# A minibinder against a putative bacterial acetyltransferase

Target sequence: MHYREACLNDLPVLLALEQYIIETERPLDPLLKSEGARYYDLEALITHTDSVVMVAEENDEIIATGYAKICQSEPWYAHDYHTYLGFMYVAEQYRGQGLNQDMMTILKDWSQNKGIHHLYLEVYTDKAHAIRAYEKAGFTPHVLEMRLNLDD

Starting binder: MTKEEIKQKAKEILGADDLDLESMTIILFPPFIRDGKRKHVVYAQYKYLGKTEEDSIIFIVDDDDNNN

The predicted pose of the binder on its target:
């Protein structure tokens, strides 16, 4: 199992993986477009110096992903910048082997090397297993986003 | 669905008679359910006969032989 930074040659397969993730999350999110939904600007995340996309490979296949992106924090917070984590995925047959913890360690180290010590992520409230994994890695709940559709 | 059937669907979507099906590589992602049907995301890397440039296509296929 090999961890490396993504490059532009990975972009097509990562876009396909993104589509797969969207389809698996669609039952959790009634707001998603039926067609053309995109979560990430993966090309920018791969190429910009204030972000990184990490992948894990096994047998020349990408089996885990994650990105980190430096963001400017809200002006009322004591920290001017934070690192946002996204694209956290592990292929089902590789789950339970510590790949998500390895990926989070890599991205935490990347953030620390940039001098950024505040990390944020978003997770669907229905993903109880993912929430527990993030809490085990040291994350705590911060803000809950509420929504209402007046046409319901 | 067989690899050959997936390659043929890629050819149909691209509308190309000169696609090099033998060299085409396929990644078939695990199934998901949508509108009561099992489906897969497909990534295909391909080139045209006599060319060296590679390109890719992403599409969704139904698991037609099995509605699970």
């Amino acid at each position: 199992m090999h961890y490396r930074e993504a490059c532009l040659n990975d972009l097509p397969v990562l876009l396909a993986l993104e589509q797969y993730i969207i389809e698996t999350e669609r039952p959790l999110d009634p707001l998603l477009k039926s067609e053309g939904a995109r979560y990430y600007d993966l090309e920018a995340l791969i190429t910009h110096t204030d972000s990184v996309v990490m992948v894990a490979e096994e047998n020349d296949e990408i089996i885990a992903t994650g990105y980190a992106k430096i963001c400017q924090s809200e002006p009322w917070y004591a920290h001017d910048y934070h690192t946002y984590l996204g694209f956290m995925y592990v292929a089902e047959q590789y789950r339970g082997q510590g790949l998500n913890q390895d990926m989070m360690t890599i991205l935490k180290d990347w953030s620390q090397n940039k001098g950024i010590h505040h990390l944020y992520l978003e997770v669907y409230t229905d993903k109880a297993h993912a929430i527990r994994a993030y809490e085990k890695a040291g994350f705590t709940p911060h803000v809950l986003e509420m929504r209402l559709n007046l046409d319901d | 669905m067989t690899k050959e059937e997936i390659k043929q669907k890629a050819k149909e979507i691209l509308g190309a008679d000169d696609l090099d099906l033998e060299s085409m590589t396929i990644i078939l992602f695990p199934p998901f359910i949508r509108d009561g049907k099992r489906k897969h995301v497909v990534y295909a890397q391909y080139k045209y006969l006599g060319k060296t440039e590679e390109d890719s296509i992403i599409f969704i296929v139904d698991d037609d032989d099995n509605n699970n």

All structures and binding effects described here are predicted by computation, and none has been measured.

## The binder's strands and the target helix

Predicted binding by the V41Y candidate falls far below that of its parent, the best design so far, which a candidate replaces only by outperforming it. Binder V41, on the third strand, rests against A16, Q19 and Y20 of a target helix. With tyrosine there, no reliable complex emerges, suggesting that the ring is too bulky for this spot.

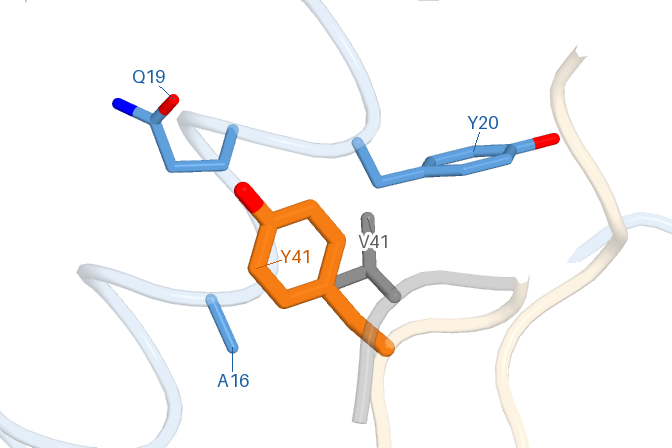
V41Y beside target A16, Q19 and Y20, with the old side chain gray, the new one orange and target residues blue. Each close-up shows one of several predicted models, with close polar atoms joined by dashes; some don't hold up in repeat predictions, and the text doesn't count them.

With I27Y+F32K, modelled binding deteriorates sharply, and the binder finds no dependable position. In the parent, I27 on the first strand grazes target V13, while F32 on the second lies against target E23. Lysine might seem a natural partner for that glutamate, but it sacrifices a flat packing surface. Neither mutation can be blamed separately.

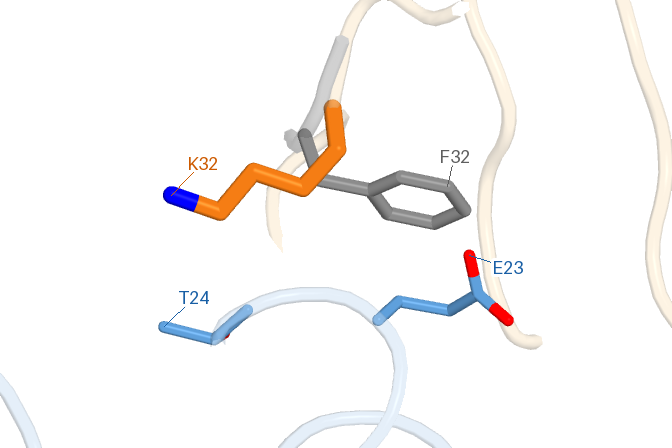
F32K near target E23 and T24.

For I27Y+Y43A, predicted affinity rises, and this candidate becomes the parent. Binder Y27 packs against target V13, which isoleucine only brushed. On the third strand, Y43 had covered target P12, V13 and A16; alanine merely skims P12 and A16, and binder S56 now reaches P12. Removing one ring plausibly makes room for the other, although their contributions are not separated.

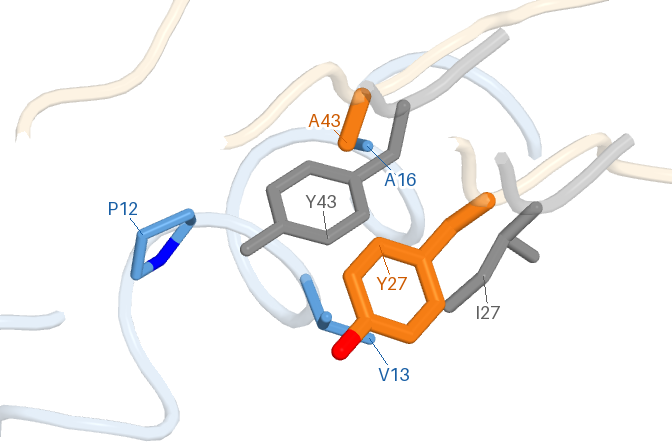
Y43A and I27Y with target P12, V13 and A16.

The F32H+V41E+A43Y candidate is expected to bind much more loosely than the parent and yields no credible complex. It makes the ring beside target E23 more polar, puts a charge where valine met target A16, Q19 and Y20, and restores bulk near target P12. Any of these could be costly.

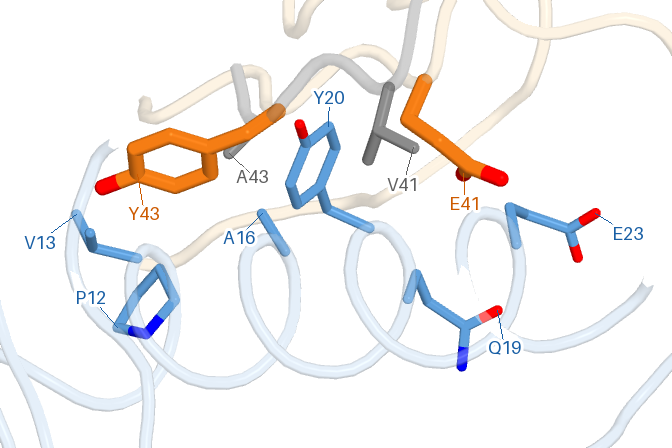
V41E and A43Y along target P12, V13, A16, Q19, Y20 and E23.

## Around target E23 and R26

In P31Y+R34E+I58F, computed recognition of the target is far poorer, and the binding arrangement is uncertain. Binder R34, on the second strand, forms a salt bridge with target E23, which glutamate would be expected to repel. The other mutations place rings where loop residue P31 grazed target Y20 and fourth-strand I58 met target L15 and A16, so charge reversal is only one possible cause.

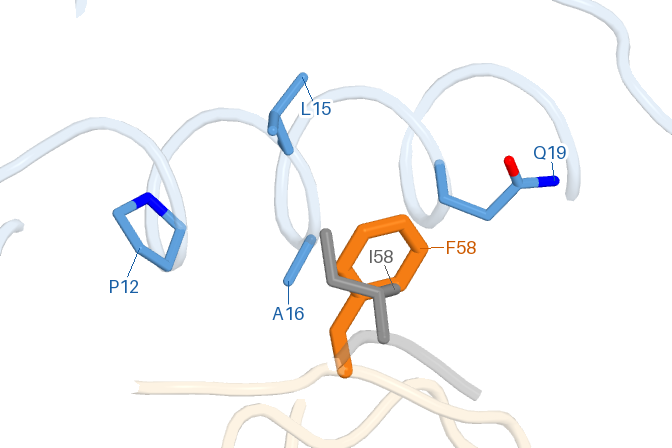
I58F near target P12, L15, A16 and Q19.

Predicted binding by R34S trails the parent's by a wide margin. Besides pairing with target E23, the arginine packs against target R26 and S34 and hydrogen-bonds to the backbone of the latter. Serine keeps no stable contact. This lone mutation suggests that arginine's reach and charge outweigh any repulsion from target R26.

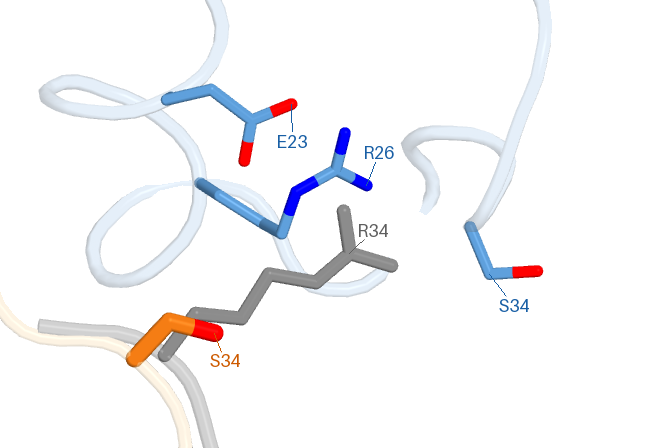
R34S with target E23, R26 and S34.

With F32Y+R34K, modelled binding declines. Binder Y32 lies against target E23 as phenylalanine did, and lysine keeps the salt bridge. Lysine, however, loses the packing against target R26 and S34 and the backbone hydrogen bond, while still sitting near R26's positive charge. Charge alone probably cannot replace arginine's broad guanidinium group, though the tyrosine may share the blame.

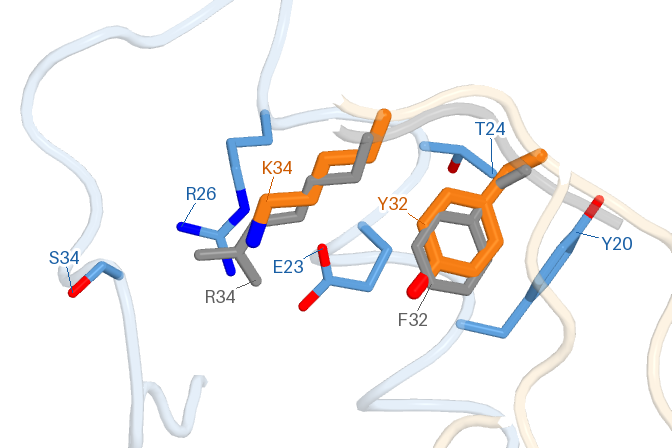
R34K and F32Y among target Y20, E23, T24, R26 and S34.

## Near target P12, V13 and A16

For Y27I+F29Y+A43Y, predicted affinity falls. In the binder's loop, Y29 keeps phenylalanine's contacts with target A16, L17 and Y20. Binder Y43 again covers target P12, V13 and A16, but I27 has no lasting contact, V41 loses target A16 and S56 loses target P12. Two of these mutations undo the earlier gain, which may explain the decline.

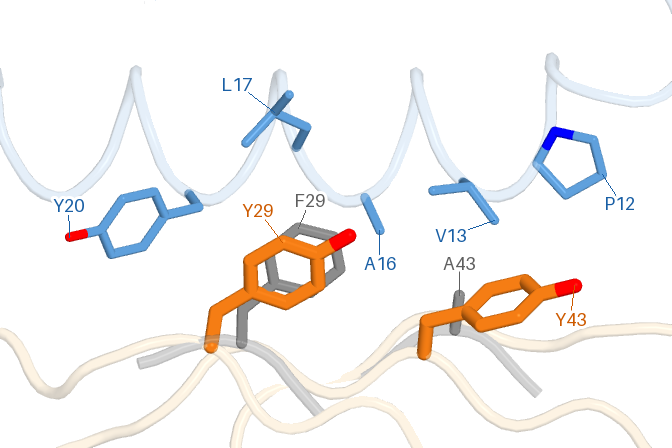
F29Y and A43Y against target P12, V13, A16, L17 and Y20.

The A43I candidate is expected to bind more loosely than the parent. Isoleucine packs against target V13 and A16, where alanine only skimmed P12 and A16, but binder Y27 loses V13. The two binder side chains appear to compete for one patch of helix.

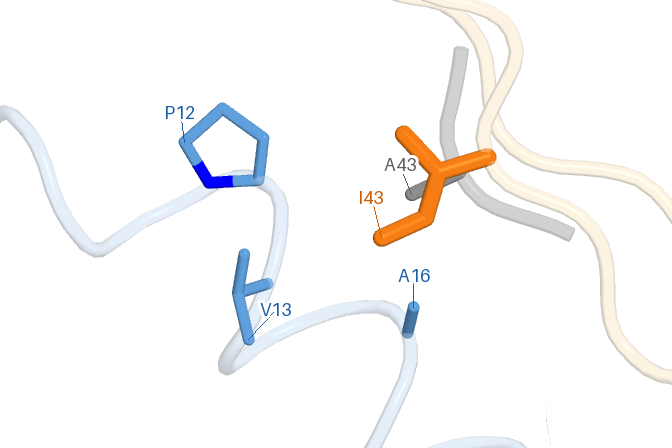
A43I beside target P12, V13 and A16.

In P30W+S56M, computed recognition is much poorer, with no trustworthy placement on the target. The binder's loop residue P30 had rested on target Y20, and S56, on the fourth strand, on target P12. Both replacements are larger, so crowding at either site is plausible, as is a change in loop shape.

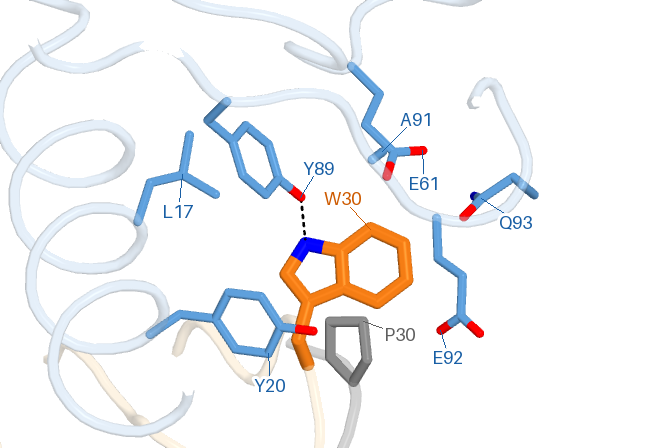
P30W with target L17, Y20, Y89 and E92 among its neighbours.

Predicted binding by A43V trails that of the parent. Valine packs against target P12 more fully than alanine does, yet binder Y27 again loses target V13. As with isoleucine, a branched side chain here seems to displace a more useful contact.

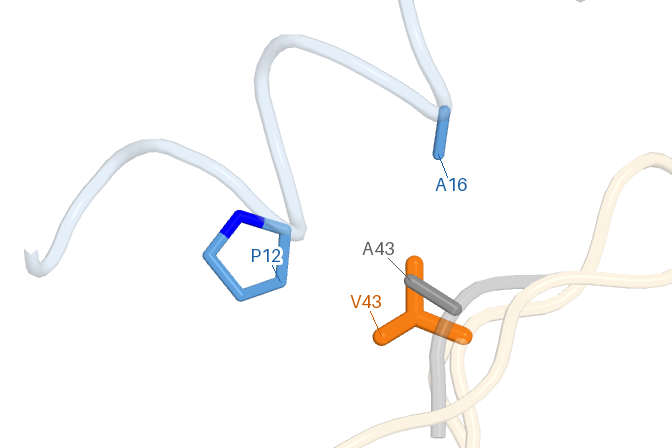
A43V near target P12 and A16.

With R34M+A43V+I58L, modelled binding deteriorates severely, and no reliable complex forms. Methionine cannot reproduce arginine's salt bridge to target E23, and leucine changes the shape presented to target L15 and A16. Valine at binder position 43 is already unfavorable alone, but the other shares of the loss are unresolved.

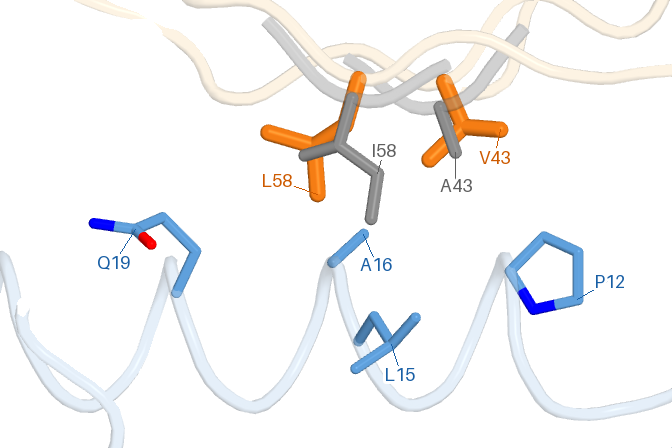
I58L and A43V with target P12, L15, A16 and Q19.

## The binder loop and target Y20

For E22D+P30D+Q45E, predicted affinity rises, and all three mutations pass into the new parent. Binder D30 keeps proline's contact with target Y20 and also reaches target E92, hydrogen-bonding to its backbone despite their like charges. Binder position 22, in a loop, makes no persistent contact before or after, and third-strand E45 meets target P12 as glutamine did. Meanwhile, binder F29 loses its packing with target Y20, and R34 its packing with target S34. The new hydrogen bond is a plausible source of the gain, but D30 is not tested alone.

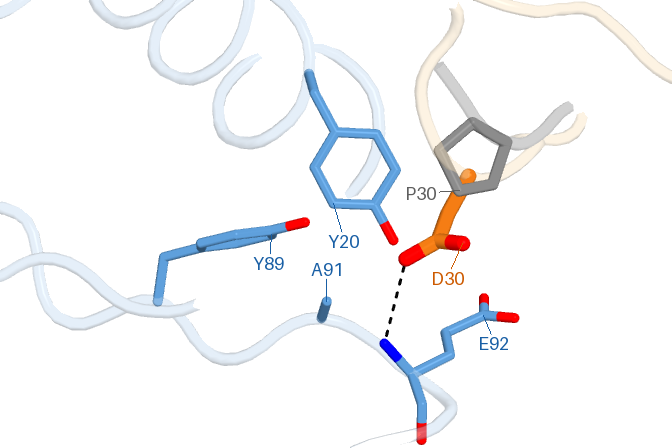
P30D among target Y20, Y89, A91 and E92.

The Y27I+F32D+R34G candidate is expected to bind far more loosely and has no convincing bound arrangement. It removes the ring on target V13 and swaps the ring beside target E23 for a like charge. Glycine also abolishes the salt bridge to E23, so several likely penalties coincide.

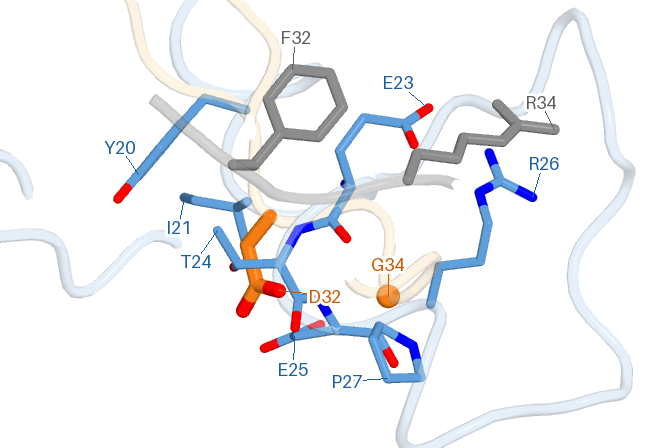
R34G and F32D, laid onto the parent's pose, near target Y20, E23, T24 and R26.

In F29S, computed recognition is better, and the candidate becomes the parent. Binder F29 had covered target V13, A16 and L17, whereas serine touches only target Y20. Binder Y27 now extends to target A16, L17 and E61. The smaller residue apparently frees space that the tyrosine uses to greater effect.

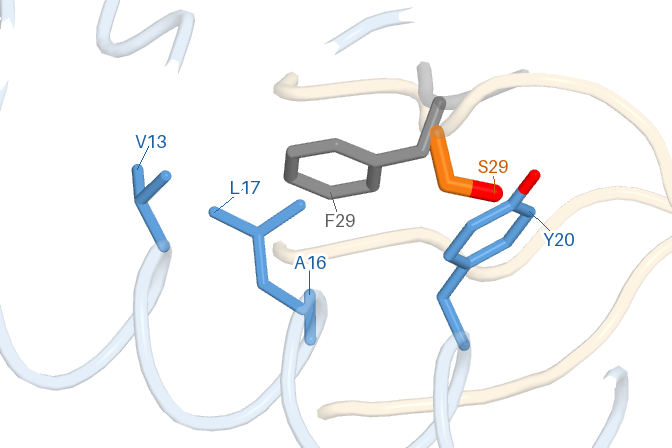
F29S with target V13, A16, L17 and Y20.

Predicted binding by Y27F+D30Y+F32L falls far short of the parent's, and its placement is unreliable. Binder position 27 loses the hydroxyl from a ring that contacts target V13, A16, L17 and E61. Tyrosine replaces binder D30, which in this parent hydrogen-bonds to target Y89 as well as the E92 backbone, and leucine replaces the ring on target Y20 and E23. The individual effects cannot be disentangled.

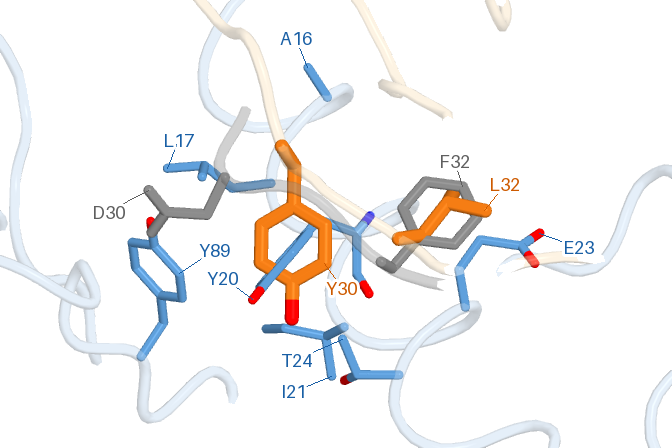
D30Y and F32L, laid onto the parent's pose, near target L17, Y20, E23 and Y89.

With Y27I+D30P, modelled binding deteriorates greatly. Binder I27 retains only target V13. Proline still rests on target Y20 but loses the hydrogen bonds to target Y89 and E92, and binder I58 slips from target P12 and A16. Both reversions thin the interface, and either could dominate the loss.

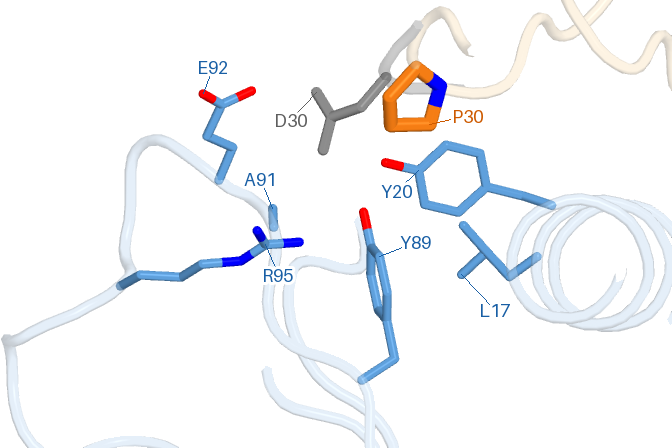
D30P with target L17, Y20, Y89 and E92 among the surrounding residues.

## What the target asks of a binder

The best design overall carries E22D+I27Y+F29S+P30D+Y43A+Q45E. It has a confidently modelled interface and is predicted to bind far better than the starting binder.

Final binder: MTKEEIKQKAKEILGADDLDLDSMTIYLSDPFIRDGKRKHVVAAEYKYLGKTEEDSIIFIVDDDDNNN

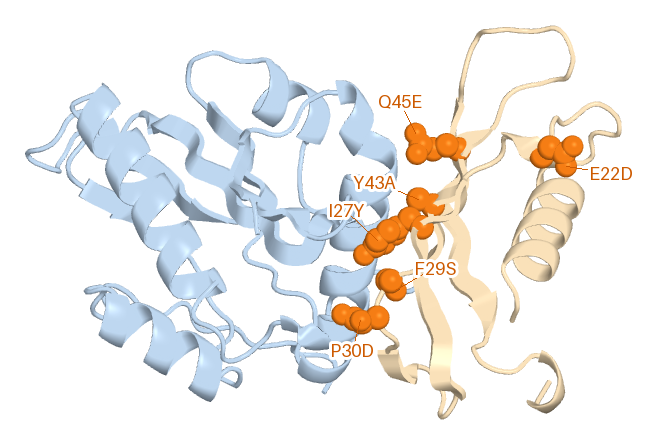
The final complex, with the target pale blue, the binder pale orange and side chains that differ from the start as orange spheres.

The predictions favor covering the target helix from P12 to E23 with side chains that leave one another room. Tyrosine at binder position 27 spans target V13, A16, L17 and E61, and does best with small neighbours, serine at 29 and alanine at 43. Compact valine at binder position 41 fits target A16, Q19 and Y20. The binder's F32 lies on target Y20 and E23, and its I58 on target P12, L15 and A16, although neither is varied alone.

At the polar edges, the predictions favor arginine at binder position 34, which pairs with target E23 and bonds to the target S34 backbone. With less certainty, they favor aspartate at 30, which hydrogen-bonds to target Y89 and the E92 backbone. They argue against a large ring at binder position 41, added bulk around the binder's Y27, and any loss of the arginine's reach or charge.